# Computed effects of sequence edits on a nanobody against a HicA family toxin

The target is a HicA family toxin of a type II toxin-antitoxin system, from a Deltaproteobacteria bacterium; the sequence used may be one domain of it. HicA toxins are generally small RNA-cleaving proteins held in check by a partner antitoxin, HicB.

Target sequence: MNYTGKHLTKAALKLGYMIKEGGKHILVFDPTTGRLISIFPRGKIKKKGTLAAILKQLGVTEAELKNLI

The site considered here combines helix, strand and loop. Leu15, Lys56, Gln57, Leu58 and Glu64 lie in helices, Ile37 lies in a strand, and Gly16, Tyr17, Asp30 to Thr33, Arg35 and Gly59 to Thr61 lie in loops. It therefore offers greasy patches, exposed backbone and charges of both signs.

The binder is a nanobody, a single antibody domain that usually meets its target through three loops, CDR1, CDR2 and CDR3. Residues are numbered sequentially along each chain, not by an antibody scheme.

Starting binder sequence: QVQLVESGGGLVQPGGSLRLSCAASGFTIDRLAYGWFRQDPGKEREFVAALRPNDGTAAYADSVKGRFTISRDNAKNTLYLQMNNPKPEDTAVYYCARAPGVRLSTSESNFAYWGQGTQVTVSS

Structure prediction before any mutation:
């Protein structure tokens, strides 16, 4: 399945993160600490390595991501 | 893939101590909330302790406050429950669990991904 920044945003919101949209990118923040957790483009996530890094930052697996979107 | 495995249970005397471990695989204990619950046969699981590893925020059931401590070890990707001064009423199967999100919770219904449990028996 090809994932987009919109898919990741939906998942991040369900996980309880805060979202801020900055131009071409989406920023994900920890709601308690305010720290930046992840940054990804709004469009298609082209590389599997990039997707894996974002998922690690969010604290979920791809299987869990599929259940959130 | 996502797996939590409890260990460290066993027989302990009242007033002694025991440390339970919860090893995580398939994910990192970092962002999401975690908890320990316990259960007697035929009853619902009872909340014991919860931790938000990201900032160290913890919550405890009144029955264990001052005696039990929840913590984590980032290097070992492991959650702990330190049980000091255990009492016979602490006898139960102990489970660790991960919440589906980053918010701290004390309710069983707000946790997913449960381990298989480890038995703790406090002798009289």
């Amino acid at each position: 399945m090809n994932y987009t920044g919109k898919h990741l945003t939906k998942a991040a919101l369900k996980l309880g993160y805060m979202i801020k949209e900055g131009g071409k990118h989406i920023l994900v923040f920890d709601p308690t600490t305010g720290r930046l957790i992840s940054i990804f483009p709004r469009g298609k996530i082209k590389k599997k390595g990039t997707l894996a890094a974002i998922l690690k930052q969010l604290g979920v697996t791809e299987a869990e991501l599929k259940n959130l979107i | 893939q996502v797996q939590l495995v409890e260990s460290g249970g066993g027989l302990v005397q009242p007033g002694g101590s025991l440390r339970l471990s919860c090893a995580a695989s398939g994910f990192t204990i970092d962002r999401l909330a975690y908890g320990w619950f316990r259960q007697d046969p035929g009853k619902e699981r009872e909340f014991v302790a919860a931790l938000r590893p990201n900032d160290g925020t913890a919550a405890y059931a009144d029955s264990v406050k001052g005696r039990f401590t929840i913590s984590r070890d980032n290097a070992k990707n492991t959650l702990y429950l330190q049980m000091n001064n255990p009492k016979p009423e602490d006898t139960a199967v102990y489970y660790c669990a991960r919440a589906p999100g980053v918010r701290l919770s004390t309710s069983e219904s707000n946790f997913a991904y449960w381990g298989q449990g480890t038995q703790v028996t406090v002798s009289s």

The structures and the outcomes below are all computed; none is measured. The starting binder has no reliable modelled placement on the target, so its contacts cannot be stated. Each step edits the parent sequence, meaning the best design so far.

## 1. Step 1: R98L

The edit replaces Arg98, in CDR3 of the binder, with leucine. This exchanges a long, positively charged side chain for a greasy, uncharged one. No contact can be assigned to Arg98 in the parent sequence.

Following R98L, the binder is predicted to bind the target less tightly, and the parent sequence stays as it is. Leu98 has no dependable placement either. The loss of positive charge may matter, but no modelled contact is available to support that.

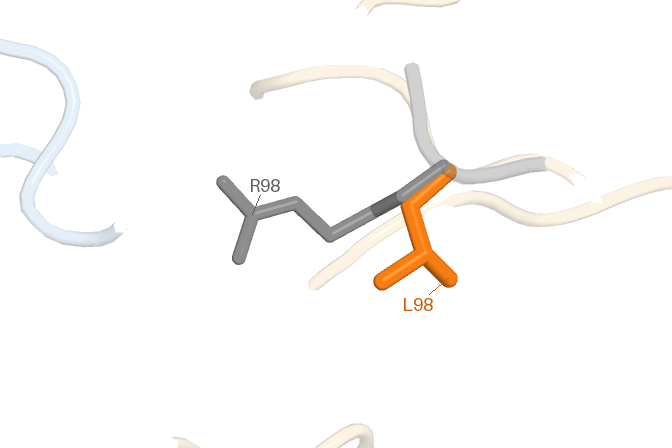
Close-up of R98L, with the old side chain in gray and the new one in orange, the old binder laid onto the new pose; target residues would be blue, but none is close enough to be drawn. Each close-up shows one of several predicted models, with close polar atoms joined by dashes; the discussion ignores those that don't recur across predictions.

## 2. Step 2: R103F

Arg103, also in CDR3, becomes phenylalanine, so a charged side chain gives way to an aromatic one. The contacts of Arg103 are likewise undefined.

Introducing R103F into the binder is predicted to decrease its affinity for the target, and the edit is not kept. With no trustworthy pose before or after, the contacts offer no explanation.

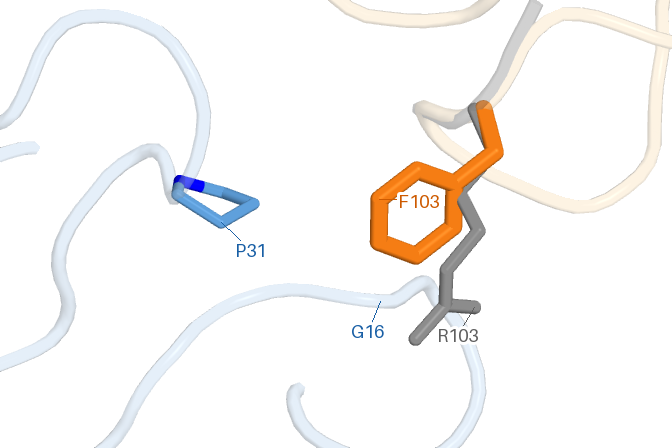
Close-up of R103F, with target residues Gly16 and Pro31 drawn.

## 3. Step 3: R98N

Binder position 98 is edited once more, this time to asparagine, which is polar but shorter than arginine and uncharged. The parent sequence still carries Arg98, with no assignable contact.

For binding to the target, R98N is predicted to be harmful, and Arg98 remains. Asn98 has no reliable placement. Leucine and asparagine differ in polarity but both lack arginine's charge, so charge is a plausible, though unproven, reason for both results.

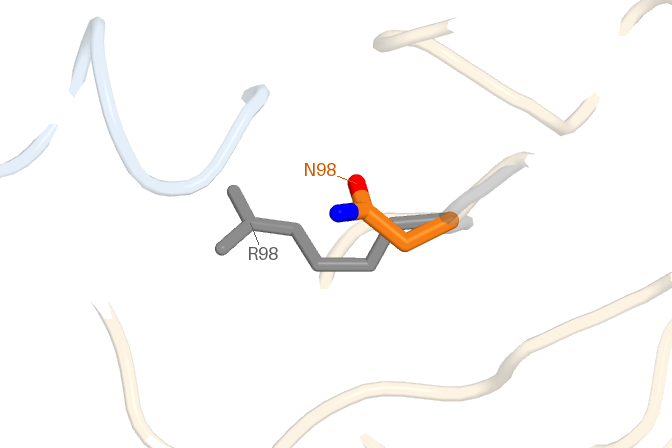
Close-up of R98N, with the old binder laid onto the new pose; no target residue is close enough to be drawn.

## 4. Step 4: L32V and D55N

Two edits come together. In CDR1, Leu32 becomes valine, a slightly smaller greasy residue. In CDR2, Asp55 becomes asparagine, which removes a negative charge. Neither original residue has a contact that can be stated with confidence.

Following L32V and D55N, the binder is predicted to bind the target less tightly, and neither edit is carried forward. The pose remains uncertain, and the loss cannot be divided between the two positions.

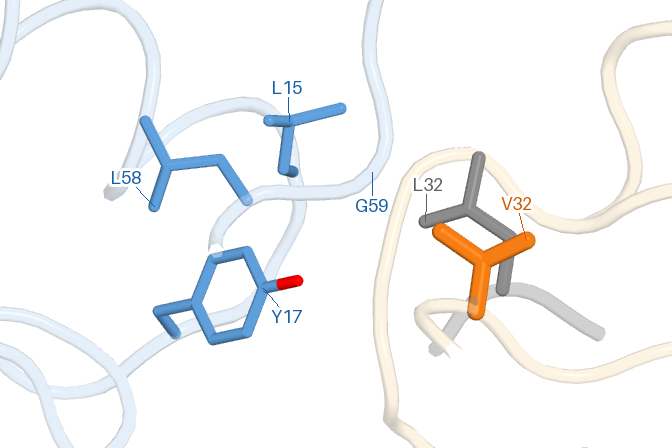
Close-up of L32V, with target residues Leu15, Tyr17, Leu58 and Gly59 drawn.

## 5. Step 5: P100L

Pro100 sits in CDR3 of the binder, and the edit makes it leucine. Proline is a rigid residue, while leucine has a flexible, greasy side chain. What Pro100 touches is unknown.

Introducing P100L into the binder is predicted to increase its affinity for the target by a large margin. The edit is kept, and the parent sequence now carries Leu100. A confident pose appears, with Leu100 lying against Leu15 of the target. Contact between two greasy side chains is a likely contributor.

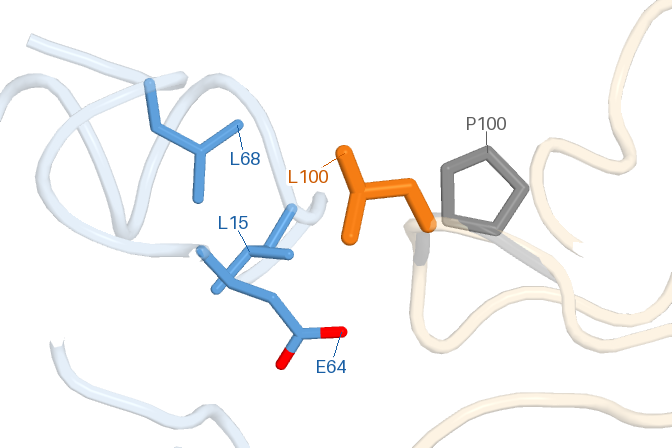
Close-up of P100L, with target residues Leu15, Glu64 and Leu68 drawn.

## 6. Step 6: Y113F

Tyr113, near the end of CDR3, becomes phenylalanine. The two side chains are alike except for tyrosine's hydroxyl group. In the parent sequence, Tyr113 hydrogen-bonds to the target's Glu64 and rests against it.

For binding to the target, Y113F is predicted to be harmful, and Tyr113 is retained. Phe113 makes no lasting contact with the target, and the binder's Arg98 also loses a hydrogen bond to the backbone of Gly59. The missing hydroxyl probably accounts for the lost bond to Glu64.

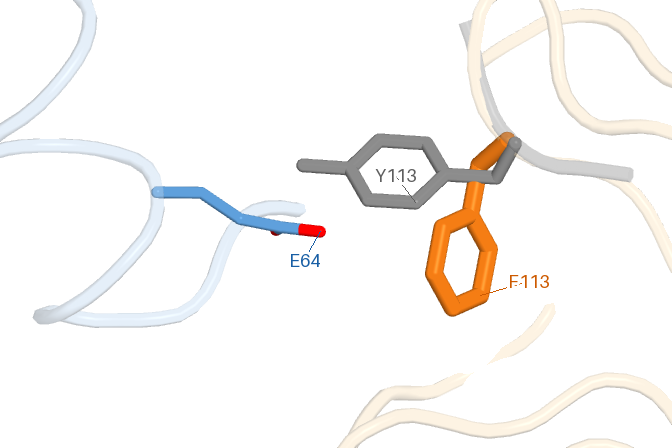
Close-up of Y113F, with target residue Glu64 drawn.

## 7. Step 7: N54L

In CDR2, Asn54 becomes leucine, a polar-to-greasy change. Asn54 hydrogen-bonds to the target's Asp30 in the parent sequence.

Following N54L, the binder is predicted to bind the target much more tightly, and Leu54 joins Leu100 in the parent sequence. Leu54 now lies against Asp30 and Arg35. Nearby, the binder's Arg52 gains a hydrogen bond to Thr32 and sits against it, while Val102 of the binder gives up its contact with Pro31. These shifts do not clearly explain so large a gain, especially as a hydrogen bond is lost.

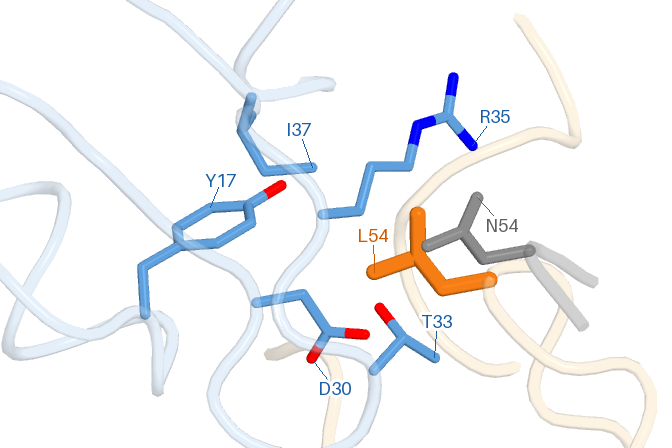
Close-up of N54L, with target residues Tyr17, Asp30, Thr33, Arg35 and Ile37 drawn.

## 8. Step 8: L54V

The same CDR2 position now changes from leucine to valine, which is also greasy but smaller. Leu54 rests against the target's Asp30 and Arg35.

Introducing L54V into the binder is predicted to decrease its affinity for the target greatly, so Leu54 stays. Val54 makes only slight contact with Asp30, as might be expected of a smaller side chain. Arg52 loses both its hydrogen bond to Thr32 and its packing there, and the binder's Arg31 is no longer close to the similarly charged Arg35. Leu100 gains contact with Leu15 and Glu64, and Val102 with Pro31, yet the prediction is still much poorer. The contacts do not fully account for its size.

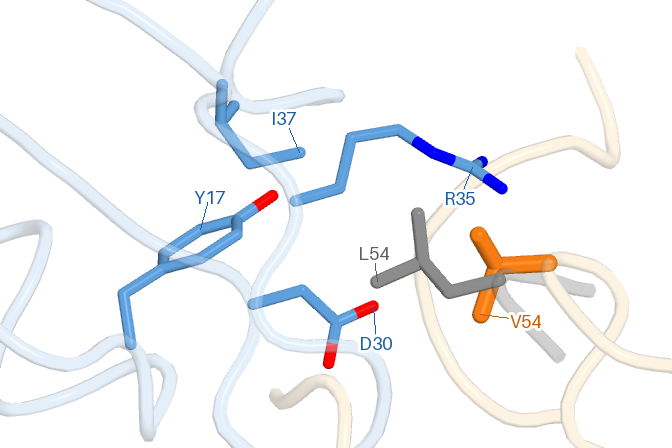
Close-up of L54V, with target residues Tyr17, Asp30, Arg35 and Ile37 drawn.

## 9. Step 9: L32Y and Y113R

This step pairs L32Y in CDR1 with Y113R in CDR3. Leu32 lies against the target's Leu15, and Tyr113 both hydrogen-bonds to Glu64 and rests on it.

For binding to the target, L32Y and Y113R together are predicted to be strongly harmful, and neither is kept. Tyr32 still touches Leu15 and adds Val60, but Arg113 has no stable target contact, and Arg98 loses its hydrogen bond to the backbone of Gly59. Opposite charge alone evidently does not secure an arginine at position 113 to Glu64 in this model. The pair does not show which edit does the damage.

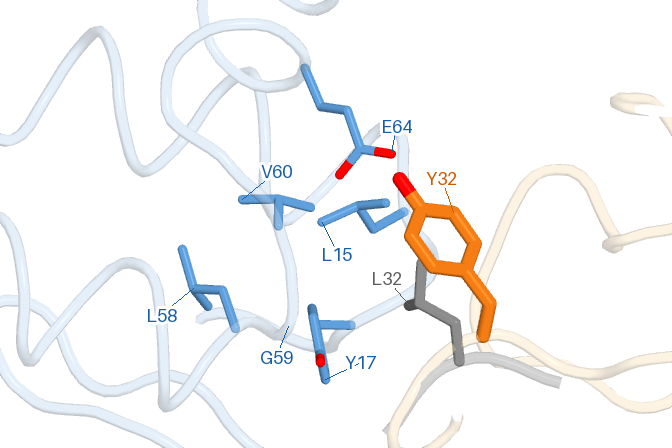
Close-up of L32Y, with target residues Leu15, Tyr17, Leu58, Gly59, Val60 and Glu64 drawn.

## 10. Step 10: R52Y

Arg52 in CDR2 becomes tyrosine. The arginine forms a salt bridge with the target's Asp30, hydrogen-bonds to Thr32 and sits against it.

Following R52Y, the binder is predicted to bind the target much less tightly, and Arg52 is retained. There is no longer a reliable pose. Tyrosine is uncharged and cannot replace the salt bridge to Asp30, which is a likely part of the loss.

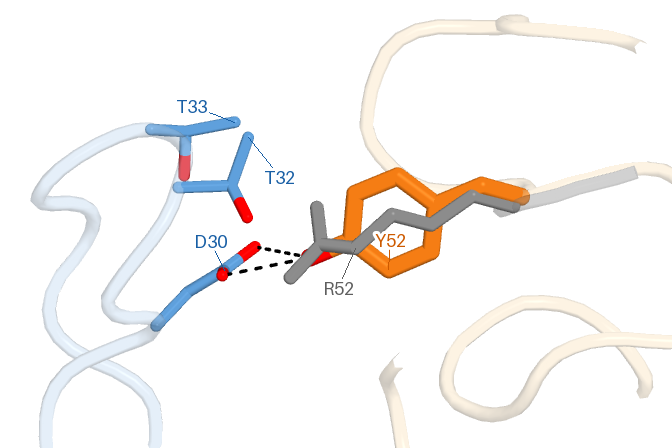
Close-up of R52Y, with target residues Asp30, Thr32 and Thr33 drawn.

## 11. Step 11: G101I

Gly101 in CDR3 becomes isoleucine, adding a bulky greasy side chain where there was none. Gly101 makes only marginal contact with the target's Leu15.

Introducing G101I into the binder is predicted to leave its affinity for the target about unchanged, and the parent sequence keeps Gly101. Ile101 reaches Leu15 no better than glycine does. Elsewhere, Leu54 gains contact with Ile37, while Arg52 loses its hydrogen bond to Thr32. These changes may offset each other.

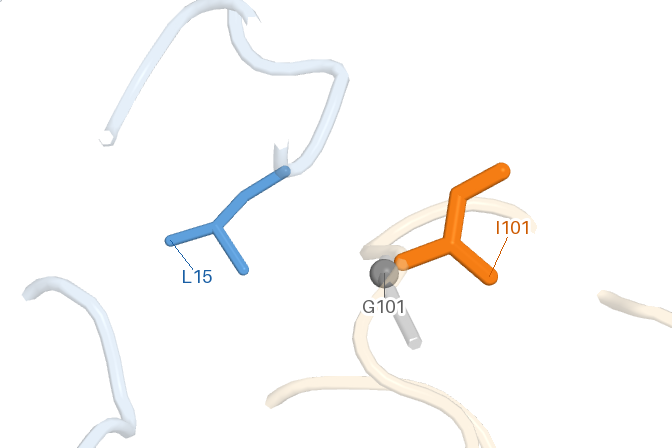
Close-up of G101I, with target residue Leu15 drawn.

## 12. Step 12: R31N and R52N

Two arginines become asparagine, one in CDR1 and one in CDR2. Arg31 hydrogen-bonds to the backbone of the target's Gln57 and rests on Gln57, Leu58 and Gly59, although it also lies near the like-charged Arg35. Arg52 has its salt bridge with Asp30 and its contacts with Thr32.

For binding to the target, R31N and R52N together are predicted to be strongly harmful, and both arginines stay. No dependable pose remains. Asparagine is shorter and uncharged, so the salt bridge to Asp30 cannot be kept, but the share due to position 31 is unknown.

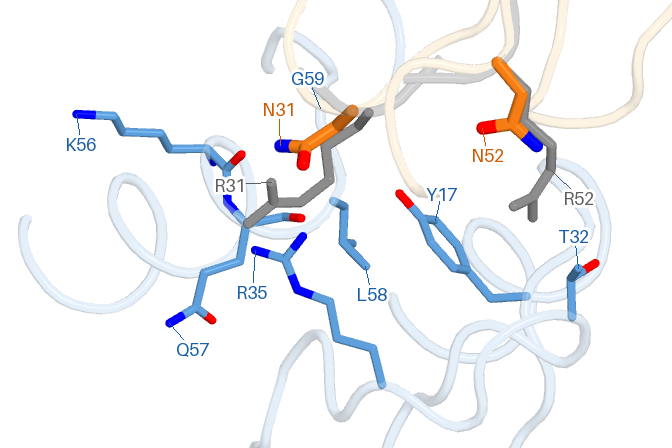
Close-up of R31N and R52N, with the variant laid onto the earlier design's pose and target residues Tyr17, Thr32, Arg35, Lys56, Gln57, Leu58 and Gly59 drawn.

## 13. Step 13: L54G

Leu54 in CDR2 becomes glycine, which removes the side chain. The leucine rests against the target's Asp30 and Arg35.

Following L54G, the binder is predicted to bind the target about as tightly as the parent sequence, which keeps Leu54. Gly54 only grazes Asp30, Thr32 and Thr33. Arg52 loses its bonds to Asp30 and Thr32, and Tyr113 its bond to Glu64. In exchange, the binder's Val2 meets Thr61, Leu32 meets Tyr17, and the backbone of Arg31 hydrogen-bonds to Tyr17. The new contacts may compensate for the old, but why glycine holds level where valine does not remains unexplained.

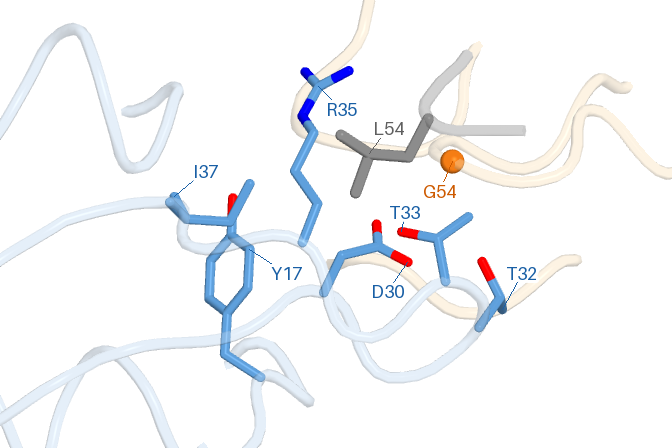
Close-up of L54G, with target residues Tyr17, Asp30, Thr32, Thr33, Arg35 and Ile37 drawn.

## 14. Step 14: V102W

Val102 in CDR3 becomes tryptophan, a far larger aromatic residue. Val102 shares a backbone-to-backbone hydrogen bond with the target's Leu15 and lies against Gly16 and Tyr17.

Introducing V102W into the binder is predicted to decrease its affinity for the target greatly, and Val102 stays. The model gives no confident pose. Tryptophan may simply be too bulky for this spot.

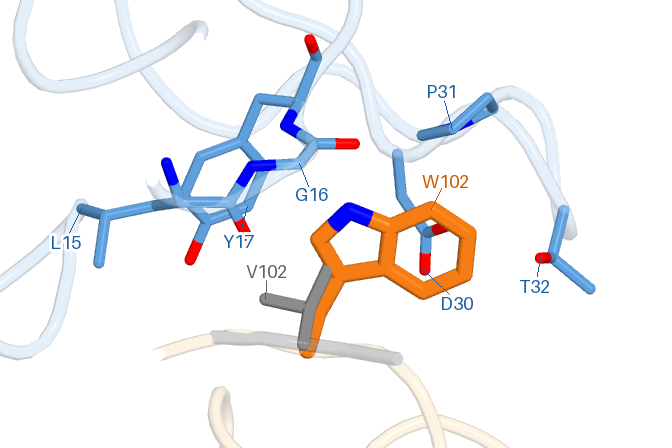
Close-up of V102W, with target residues Leu15, Gly16, Tyr17, Asp30, Pro31 and Thr32 drawn.

## 15. Step 15: R52T and Y113R

R52T in CDR2 is combined with Y113R in CDR3. Arg52 holds Asp30 through a salt bridge and engages Thr32, while Tyr113 hydrogen-bonds to Glu64 and rests on it.

For binding to the target, R52T and Y113R together are predicted to be strongly harmful, and neither is carried forward. Neither new residue can be placed reliably. Threonine has no charge to offer Asp30, which may contribute, but the two effects cannot be separated.

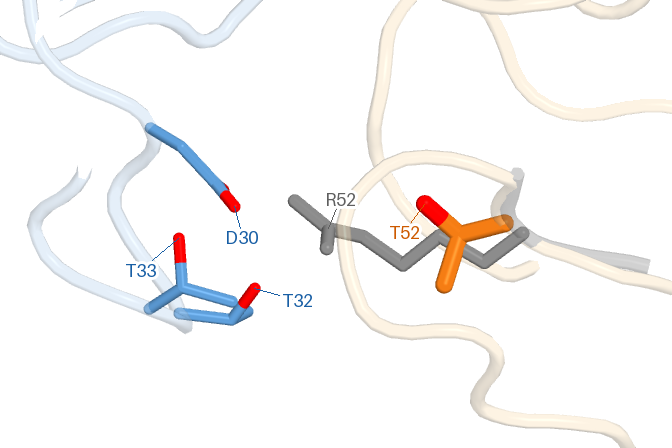
Close-up of R52T, with target residues Asp30, Thr32 and Thr33 drawn.

## 16. Step 16: V102I and S105V

Both edits lie in CDR3. V102I slightly enlarges a greasy side chain that rests on the target's Gly16 and Tyr17, beside the backbone hydrogen bond to Leu15. S105V turns a small polar residue greasy; Ser105 has no lasting target contact.

Following V102I and S105V, the binder is predicted to bind the target more tightly, and both edits enter the parent sequence. Ile102 keeps every contact of Val102, and Val105, like Ser105, touches nothing steadily. The contacts therefore do not explain the gain or show which edit supplies it.

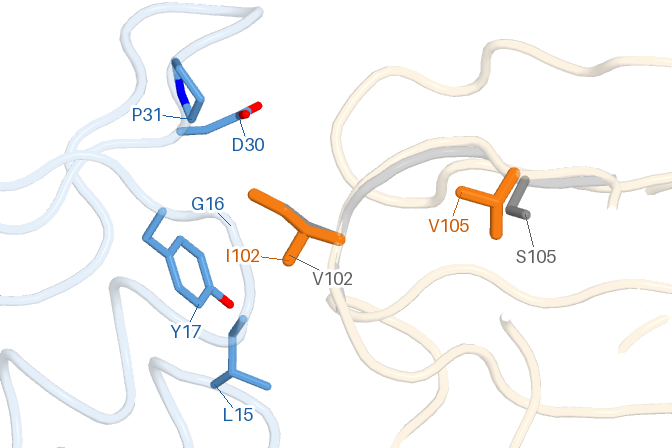
Close-up of V102I and S105V, with target residues Leu15, Gly16, Tyr17, Asp30 and Pro31 drawn.

## 17. Step 17: R98L

The edit of Step 1 is applied to the current parent sequence. Here Arg98 has a defined role, a salt bridge with the target's Glu64.

Introducing R98L into the binder is predicted to decrease its affinity for the target greatly, and Arg98 is retained. The confident pose disappears. Leucine cannot form a salt bridge, so losing the charge pairing with Glu64 is a likely cause.

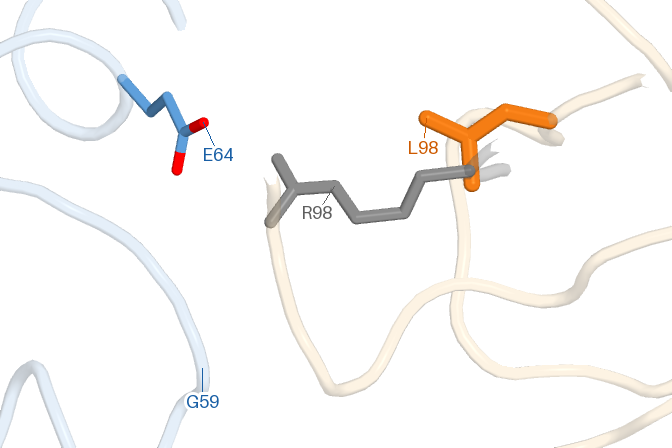
Close-up of R98L, with target residues Gly59 and Glu64 drawn.

## 18. Step 18: R52S and L54H

Two CDR2 residues change together: Arg52 to serine and Leu54 to histidine. Arg52 forms the salt bridge with Asp30 and sits against Thr32, and Leu54 also rests on Asp30.

For binding to the target, R52S and L54H together are predicted to be strongly harmful, and neither is kept. Ser52 makes no steady contact, while His54 hydrogen-bonds to Asp30. Leu100 gains contact with Glu64 and Ile102 with Pro31, but Arg31 loses Leu58. Losing the charge at position 52 probably matters, although the pair does not isolate it.

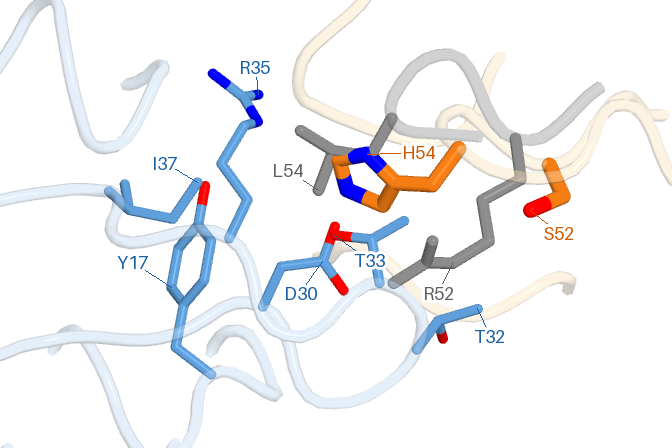
Close-up of R52S and L54H, with target residues Tyr17, Asp30, Thr32, Thr33, Arg35 and Ile37 drawn.

## Final design

The best design overall is the parent sequence from Step 16, carrying N54L, P100L, V102I and S105V. It is predicted to bind far better than the starting binder, and its modelled interface is confident.

Final binder sequence: QVQLVESGGGLVQPGGSLRLSCAASGFTIDRLAYGWFRQDPGKEREFVAALRPLDGTAAYADSVKGRFTISRDNAKNTLYLQMNNPKPEDTAVYYCARALGIRLVTSESNFAYWGQGTQVTVSS

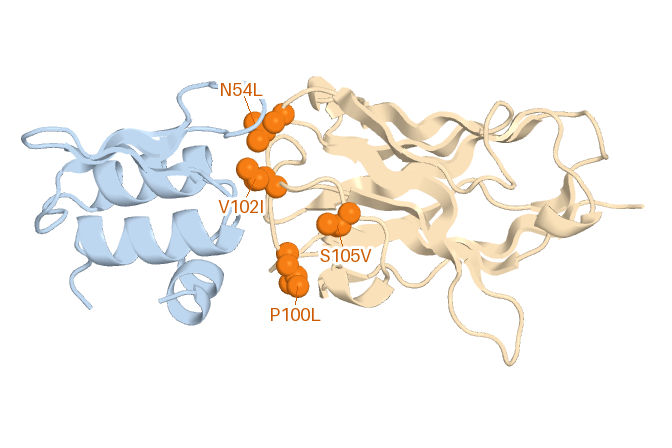
The whole final complex, with the target in pale blue, the binder in pale orange, and the side chains that differ from the start as orange spheres.

## What this target wants from a binder

The predictions favor positive charge opposite the target's two acidic residues. Arg52 pairs with Asp30, and every step that replaces it is predicted to be much poorer, though only R52Y tests the position alone. Arg98 pairs with Glu64, and neither leucine nor asparagine serves in its place. Tyr113 adds a hydrogen bond to Glu64. Phenylalanine is predicted to be worse there, and arginine appears only in pairs that fare badly.

Around Leu15, Gly16 and Tyr17, they favor greasy side chains of moderate size. Leucine at position 100 is strongly preferred to proline. Position 102 suits valine or isoleucine and not tryptophan, although the benefit of isoleucine is not separated from that of S105V. Leu32 also rests on Leu15, but its replacements are tested only in pairs.

Position 54 resists a simple rule: leucine is predicted to be much better than asparagine or valine, yet glycine equals it. Arg31 touches Gln57, Leu58 and Gly59, but its own importance is untested. The predictions advise against giving up the arginines at 52 and 98, removing the hydroxyl at 113, or forcing a large aromatic residue into position 102.